Target, an Actinomycetes radical SAM superfamily enzyme of the MoaA/NifB/PqqE/SkfB family: MTATDWADVISATADMRISQIQFIGGEATGHPAFPVLLRQAVAAGLAVEIFPNLLHIRRTWWDEPFSLPGVSLATSYYSDDAPTHDRVTGLAGSHARTRANIAEAVRRDIPIRATIVEVIADQRVEAAVADLMALGVTRIGTDRVRGIGRGTSTSPQVAELCGRCGRTKAAISPDGEVWPCVMARWMSAGNVRATPLADILRGERWRTLVSTIPSSPHRRVVQS

Starting minibinder, the first parent sequence: MSRYLIELTLSDDDGRPTLVARLLVDDPTPDDRRAWAALLFDAAAAAGVDRRDDGFTVTIRKA

Backbone model:
């Protein structure tokens, strides 16, 4: 996807009155036009969330674009224990870098949320939550591996997708493929390099793919 | 001086939050935030919530 291709996606997102755009991973944040595209999204009135590559945050990004109004950060955090975190990521030193970046965002009053996905036994999830709260993080989520993608399953299953896939969100790959969410990479509804985003999201193929994803009423409250 | 609301919620597959625990606390020191985490998890355990089976979210905001 070229800078022009992404700019067209951002314009289409704003024209459809979608409220938020997320820049996820090193491919998005490493794109040469990333600062310009992010400013375009902010100028279009989109709320912008950045889920950066933890190893490759440019120092100048802390001043701008991360400090722009309407910009927030998201990050993964796996444990308060550095060896455990680094085992999950497969990257030595990732705990220290992640924790330092979280602390920097808090120090600068940049909104940041953290997510702890439990993928191995003994990740110390409650201690990780306590550590993030002590750092000053005000939004902390947890989840477990559901056998989608690279977790504990080698065969992705539609029944393991959340009910929000395709209903409140869509994802666009670096190659322009449109998915119900980042976890549903086998379910392409089309490509924005060939078909405008609005036409893909209004199309029969999109509706058909989304209809296969369970929309169950899940009870998350305490039951006696 | 300032009051803070700390909430622990469960998220369903549709992303609709269900409140499990709520704390109203006075202006925190950094050490108070660790104690809040313990209180939230104790409240969830007393309510019979299995944290390992369900995704949850902690939010902190000024009251």
């Amino acid at each position: 996807m070229t800078a022009t291709d992404w700019a067209d996606v951002i314009s289409a997102t704003a024209d459809m009155r979608i409220s938020q755009i997320q820049f996820i991973g090193g491919e998005a944040t490493g794109h040469p036009a990333f600062p310009v595209l992010l400013r375009q999204a902010v100028a279009a009135g989109l709320a912008v969330e950045i889920f950066p590559n933890l190893l490759h945050i440019r120092r100048t990004w802390w001043d701008e674009p991360f400090s722009l109004p309407g910009v927030s950060l998201a990050t993964s955090y796996y444990s308060d224990d550095a060896p455990t975190h680094d085992r999950v990521t497969g990257l030595a030193g990732s705990h220290a870098r992640t924790r330092a970046n979280i602390a920097e965002a808090v120090r600068r009053d940049i909104p940041i949320r953290a997510t702890i996905v439990e993928v191995i036994a003994d990740q110390r999830v409650e201690a990780a939550v306590a550590d993030l709260m002590a750092l000053g993080v005000t939004r902390i989520g947890t989840d477990r591996v559901r056998g989608i993608g690279r977790g504990t399953s080698t065969s992705p299953q539609v029944a393991e997708l959340c009910g929000r896939c395709g209903r409140t969100k869509a994802a666009i790959s670096p190659d322009g493929e449109v998915w119900p969410c980042v976890m549903a990479r086998w379910m392409s509804a089309g490509n924005v390099r060939a078909t405008p985003l609005a036409d893909i999201l209004r199309g029969e193929r999109w509706r058909t793919l989304v209809s296969t994803i369970p929309s169950s009423p899940h009870r998350r409250v305490v039951q006696s | 001086m300032s009051r803070y609301l700390i909430e622990l919620t469960l998220s369903d597959d549709d992303g609709r939050p269900t409140l499990v625990a709520r704390l109203l606390v006075d202006d925190p020191t950094p050490d108070d935030r660790r104690a809040w985490a313990a209180l939230l998890f104790d409240a969830a355990a007393a309510a019979g919530v299995d944290r390992r089976d369900d995704g949850f979210t902690v939010t902190i905001r000024k009251a």

All structures and binding effects described here are computed, not measured.

## Trial 1: L10V, V20I, F41H, V49Q

The binder's helix residue Phe41 rests against target Glu126 and Val129, and its loop residue Val49 grazes target Val222. Leu10 and Val20, on its first two strands, have no lasting target contact. Swapping in these four mutations is predicted to leave a weaker binder, so the parent sequence stays.

The variant cannot be placed reliably on the target. Polar histidine may suit Val129 poorly, but any of the four could be responsible.

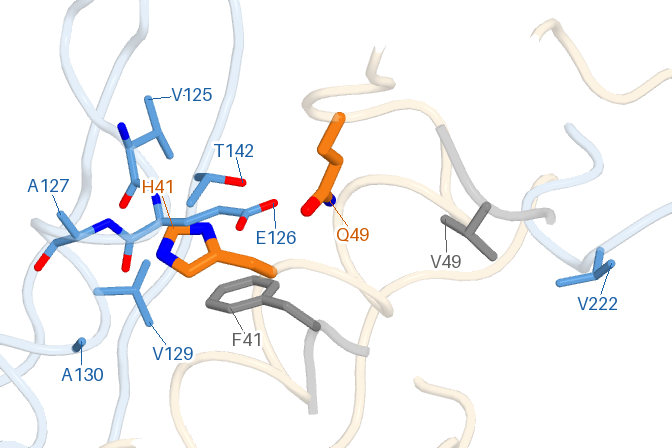
V49Q and F41H overlaid on the parent's pose, with old side chains gray, new ones orange, and target residues, including Glu126, Val129 and Val222, blue. The close-ups each come from a single predicted structure, whose polar contacts are dashed; the text goes by what most predictions agree on, which may be fewer bonds.

## Trial 2: G15Y, A37R

Binder Gly15, on strand 2, makes no consistent contact, while Ala37, on the helix, nestles against target Ala130 and Met133. When you put G15Y and A37R into the binder, predicted affinity falls, and neither is kept.

No trustworthy pose emerges. A long, charged arginine plausibly fits badly where a methyl group meets nonpolar surface.

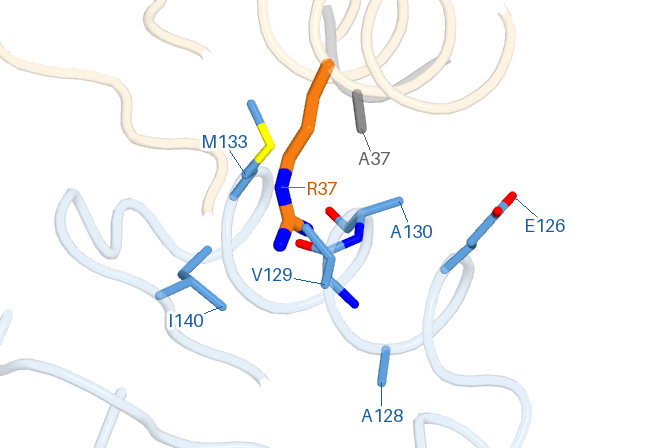
A37R overlaid on the parent's pose, near target Val129, Ala130 and Met133.

## Trial 3: F41H, F56D

Both binder phenylalanines touch target Val129. Phe56, on strand 3, also lies against target Thr142 and hydrogen-bonds to it through the backbone. Assessed with F41H and F56D, the binder is predicted to underperform the parent sequence, which stands.

Its placement is uncertain. Trading two nonpolar rings for polar groups probably strips cover from Val129.

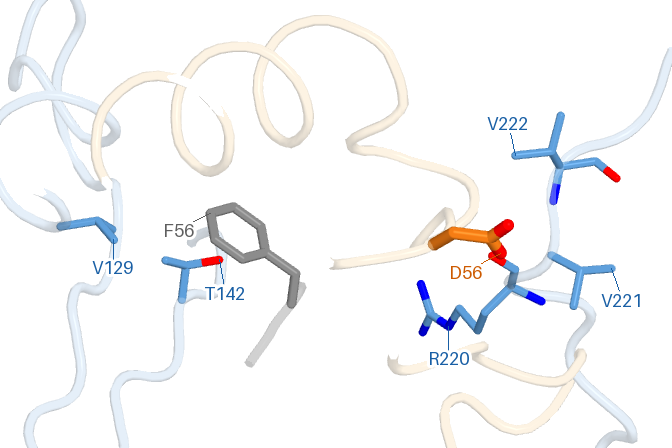
F56D overlaid on the parent's pose, near target Val129 and Thr142.

## Trial 4: F41H, A47P

Two binder helix residues change: Phe41, the partner of target Glu126 and Val129, and Ala47, which has no regular partner. The pair weakens modelled binding and is dropped.

There is no dependable structure to inspect. Proline lacks a backbone amide hydrogen and can disturb a helix, so although F41H recurs in weaker variants, we cannot blame it alone.

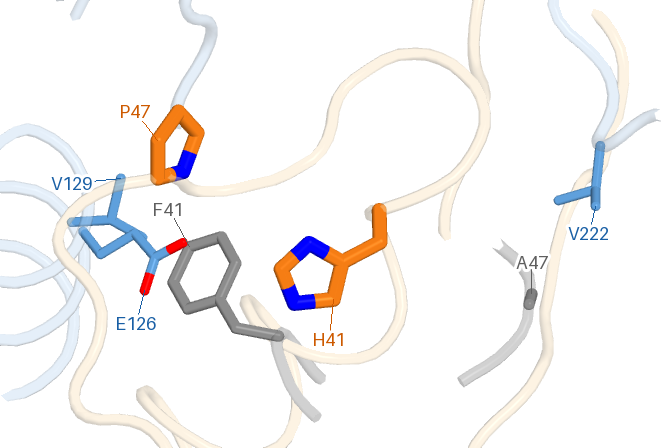
A47P and F41H overlaid on the parent's pose, with target Glu126, Val129 and Val222.

## Trial 5: R33I

Arg33, on the binder's helix, leans on target Met133 and Ala134. Swapping in R33I is expected to give a weaker binder, so arginine remains.

The new contacts are unresolved. Remember that arginine has a flexible hydrocarbon stem as well as a charged tip; shorter, branched isoleucine may lack its reach.

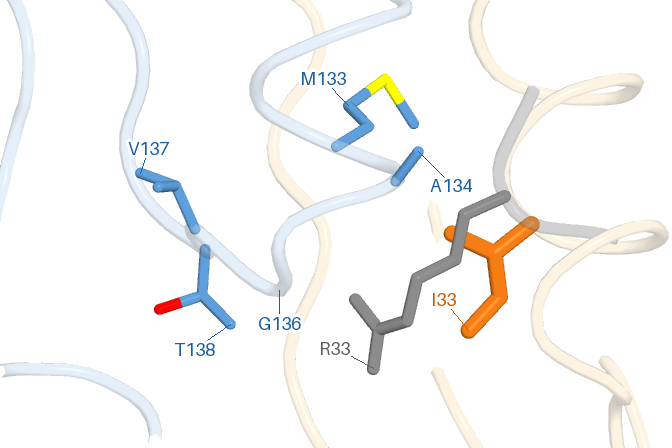
R33I overlaid on the parent's pose, beside target Met133 and Ala134.

## Trial 6: L10V, V49Q

This is half of the first trial's set. Binder Leu10 has no stable target contact, and Val49 only brushes target Val222. With L10V and V49Q in the binder, computed affinity falls, and both are discarded.

The pose is unclear, and the old contacts explain little. Altered packing within the binder is one possibility.

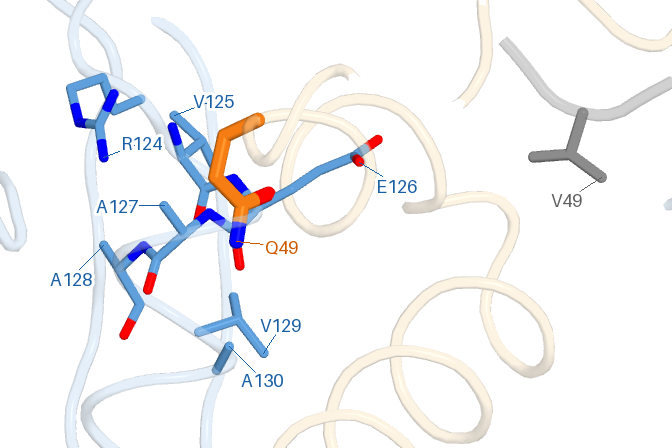
V49Q overlaid on the parent's pose, with target Arg124 through Ala130.

## Trial 7: S11D, D53P

Binder Ser11, on strand 1, has no persistent contact, whereas loop residue Asp53 forms a salt bridge with target Arg144. Assessed with both mutations, the binder underperforms the parent sequence in the prediction, and neither carries forward.

No binding mode is settled. Proline cannot make that salt bridge and restricts the backbone, either of which could matter, as could the new charge at position 11.

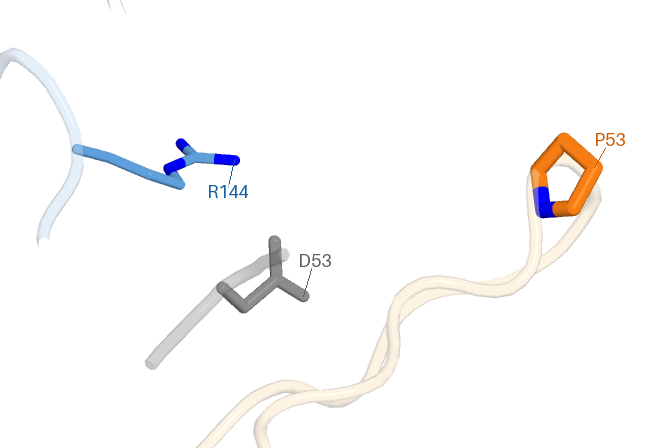
D53P overlaid on the parent's pose, beside target Arg144.

## Trial 8: A37R

Binder Ala37, tucked against target Ala130 and Met133, now changes by itself. A37R weakens predicted binding, and the parent sequence is retained.

Even without a reliable pose, this shows that arginine is unfavorable independently of G15Y. The site probably prefers a compact, uncharged side chain.

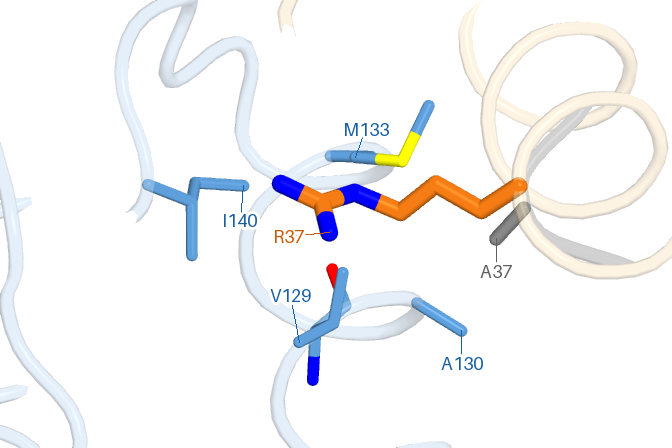
A37R overlaid on the parent's pose, with target Ala130, Met133 and Ile140.

## Trial 9: I6L, D14R

Binder Ile6, on strand 1, contacts target Met133, and loop residue Asp14 skims target Ser216. Swapping in I6L and D14R leaves a weaker predicted binder, so both are set aside.

Again the placement is doubtful. Leucine's different branching or the charge reversal could be responsible. With such varied mutations all unsettling the pose, the parent's interface may also simply be marginal.

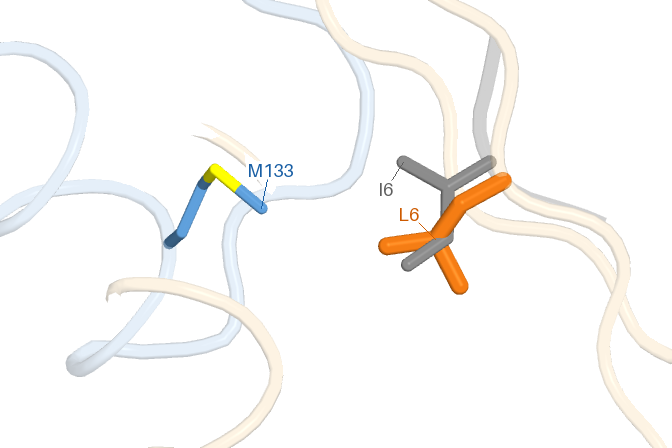
I6L overlaid on the parent's pose, beside target Met133.

## Trial 10: F56Y

Binder Phe56 sits against target Val129 and Thr142 and pairs with the latter's backbone. When you put F56Y into the binder, predicted affinity rises sharply. This variant becomes the parent sequence.

Tyr56 keeps the same packing and backbone hydrogen bonds, so the contacts do not explain the large gain. Its hydroxyl may suit a partly exposed site while the ring still covers Val129.

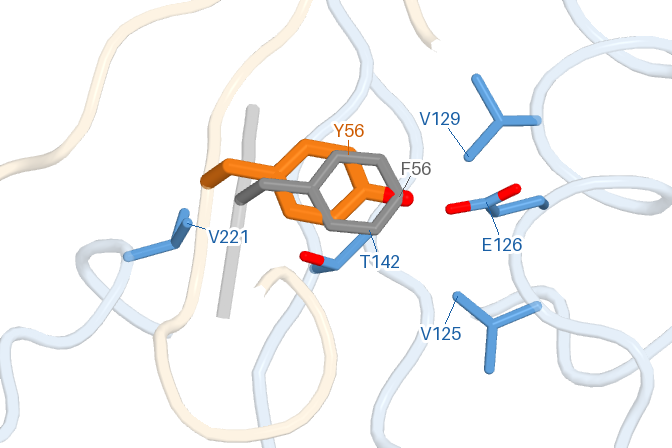
F56Y with target Glu126, Val129 and Thr142.

## Trial 11: D13M, F41L

In the new parent sequence, loop residue Asp13 lightly touches target Gly163, and Phe41 still meets target Glu126 and Val129. Assessed with D13M and F41L, the binder is computed to underperform its parent, and neither is adopted.

Met13 reaches target Arg219, while Leu41 keeps Glu126 but loses Val129. The smaller side chain may cover the target helix less well, though the two effects are not separated.

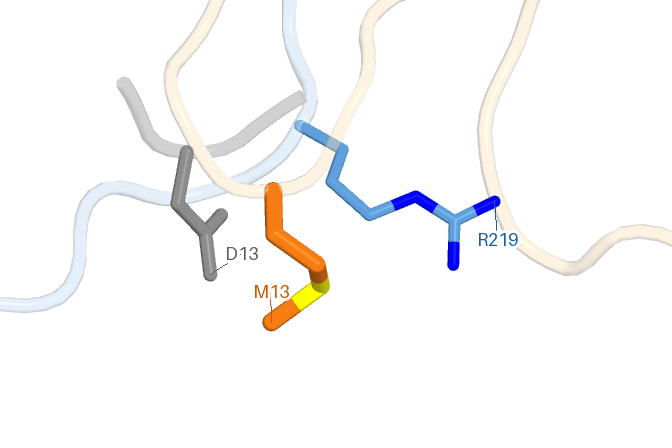
D13M beside target Arg219, with the parent overlaid on the new pose.

## Trial 12: L10M, D12G, R52N, Y56G

On the binder's first strand, Leu10 has no steady partner and Asp12 grazes target Arg164. Loop residue Arg52 hydrogen-bonds through its backbone to target Arg144, and Tyr56 engages target Val129 and Thr142. These mutations greatly weaken predicted binding, and the parent sequence stays.

No credible pose remains. Losing the ring at position 56 is a likely contributor, since glycine offers no side chain and tends to destabilize strands, but the other mutations may add to the loss.

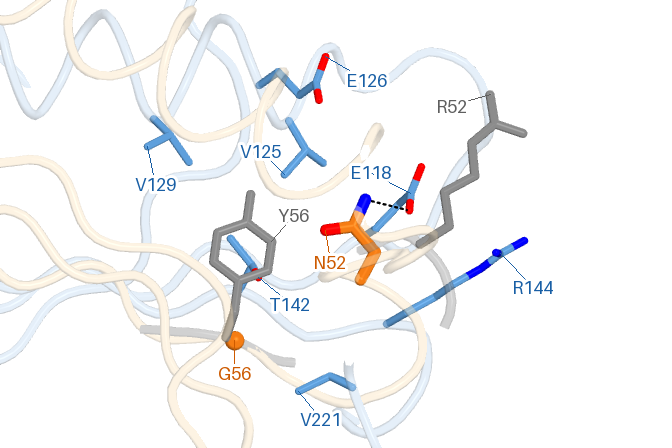
Y56G and R52N with target Val129, Thr142 and Arg144.

## Trial 13: G55N, T57I

Binder Gly55, in the loop before strand 3, makes glancing contact with target Thr142 and Asp143. Thr57, on that strand, brushes target Arg139 through Gly141. Swapping in G55N and T57I is predicted to give a stronger binder, and both join the parent sequence.

Asn55 now packs against Thr142 and Asp143 and hydrogen-bonds to the backbone of target Arg144. Ile57 lies against Arg139, and binder Val58 gains contact with target Val129. Asparagine's amide suits exposed backbone, and isoleucine favors strands and can cover an arginine stem, so either or both may help.

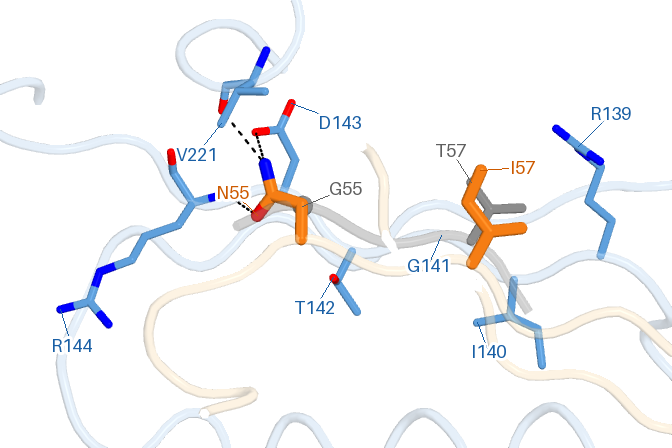
G55N and T57I with target Arg139 through Arg144.

## Trial 14: P17D, A37P, V58I, I60T

Binder Pro17, on strand 2, lacks a regular contact, and Ala37 meets target Ala130 and Met133. On strand 3, Val58 touches target Val129 and Met133, and Ile60 touches Met133 and Thr138; their backbones pair with target Ile140 and Thr138, respectively. When you put in all four mutations, modelled affinity rises, and they carry forward.

Pro37 rests on Val129 and Met133, while Asp17 finds no steady partner. Ile58 keeps Met133 but loses Val129, Thr60 loses its packing, and both retain their backbone bonds. Elsewhere, binder Trp36 and Thr59 gain contact with target Met133 and Arg139, respectively. Binder Arg33 loses Ala134 and a hydrogen bond to Met133's backbone, and Phe41 loses target Glu126.

These mixed changes identify no single cause. Proline is a risk in a helix, but unlike arginine it is compact and nonpolar, which may be why it is accommodated.

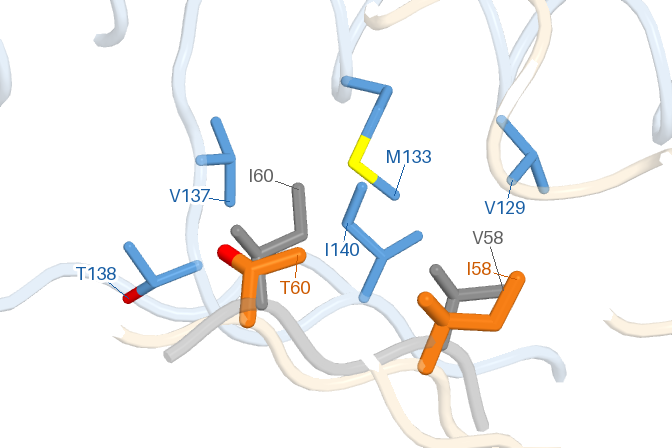
V58I and I60T with target Met133, Thr138 and Ile140.

## Trial 15: D14F, D54Q

Both aspartates lie in binder loops, Asp14 skimming target Ser216 through His218 and Asp54 grazing target Thr142. Together, D14F and D54Q improve predicted binding and are kept.

Phe14 settles against Ser216 and Pro217, whereas Gln54 only brushes target Thr142 and Arg144. Binder Asp17 now forms a salt bridge with target Arg164, and target Glu126 regains packing from Phe41 and a salt bridge from Arg51. Aromatic rings stack well on proline, making Phe14 a plausible contributor, although it is not tested alone.

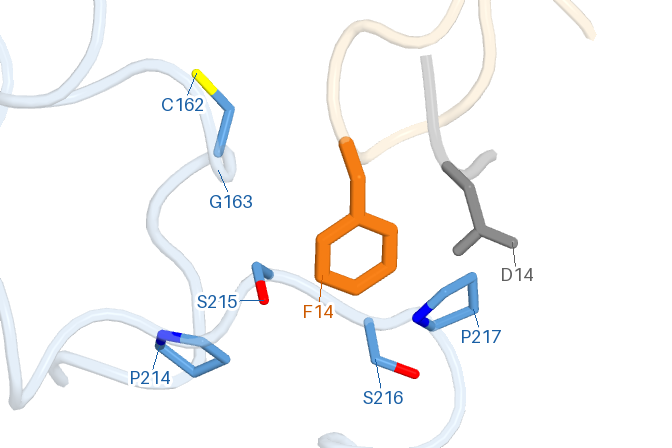
D14F with target Ser216 and Pro217.

## What the target wants

The best design comes from trial 15 and is predicted to bind far better than the start. It carries D14F, P17D, A37P, D54Q, G55N, F56Y, T57I, V58I and I60T.

Final sequence: MSRYLIELTLSDDFGRDTLVARLLVDDPTPDDRRAWPALLFDAAAAAGVDRRDQNYIITTRKA

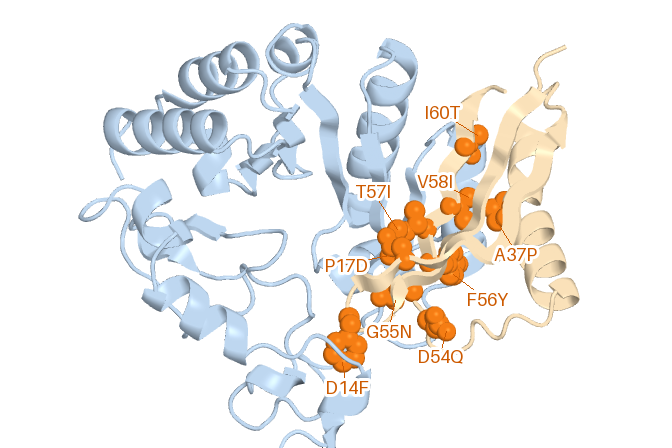
The final complex, with the target pale blue, the binder pale orange, and side chains that differ from the start as orange spheres.

The predictions favor a binder strand whose positions 56, 58 and 60 pair with the backbone of target Thr142, Ile140 and Thr138. Tyrosine at 56 is the best-supported choice, being the only gain traced to a single mutation. Asparagine at 55 and isoleucine at 57 are favored as a pair.

They also favor nonpolar cover for the target helix around Val129 and Met133, supplied by the binder's Arg33 stem, Trp36, a compact residue at 37, Tyr56 and Ile58, with Phe41 against target Glu126. Around this core, the best design places an aromatic residue at 14 against target Pro217, and makes salt bridges from Asp17 to target Arg164 and from Arg51 to target Glu126.

The predictions argue directly against arginine at binder position 37 and isoleucine at 33. Less certainly, because these mutations come only in combinations, they disfavor aspartate or glycine at 56 and histidine or leucine at 41.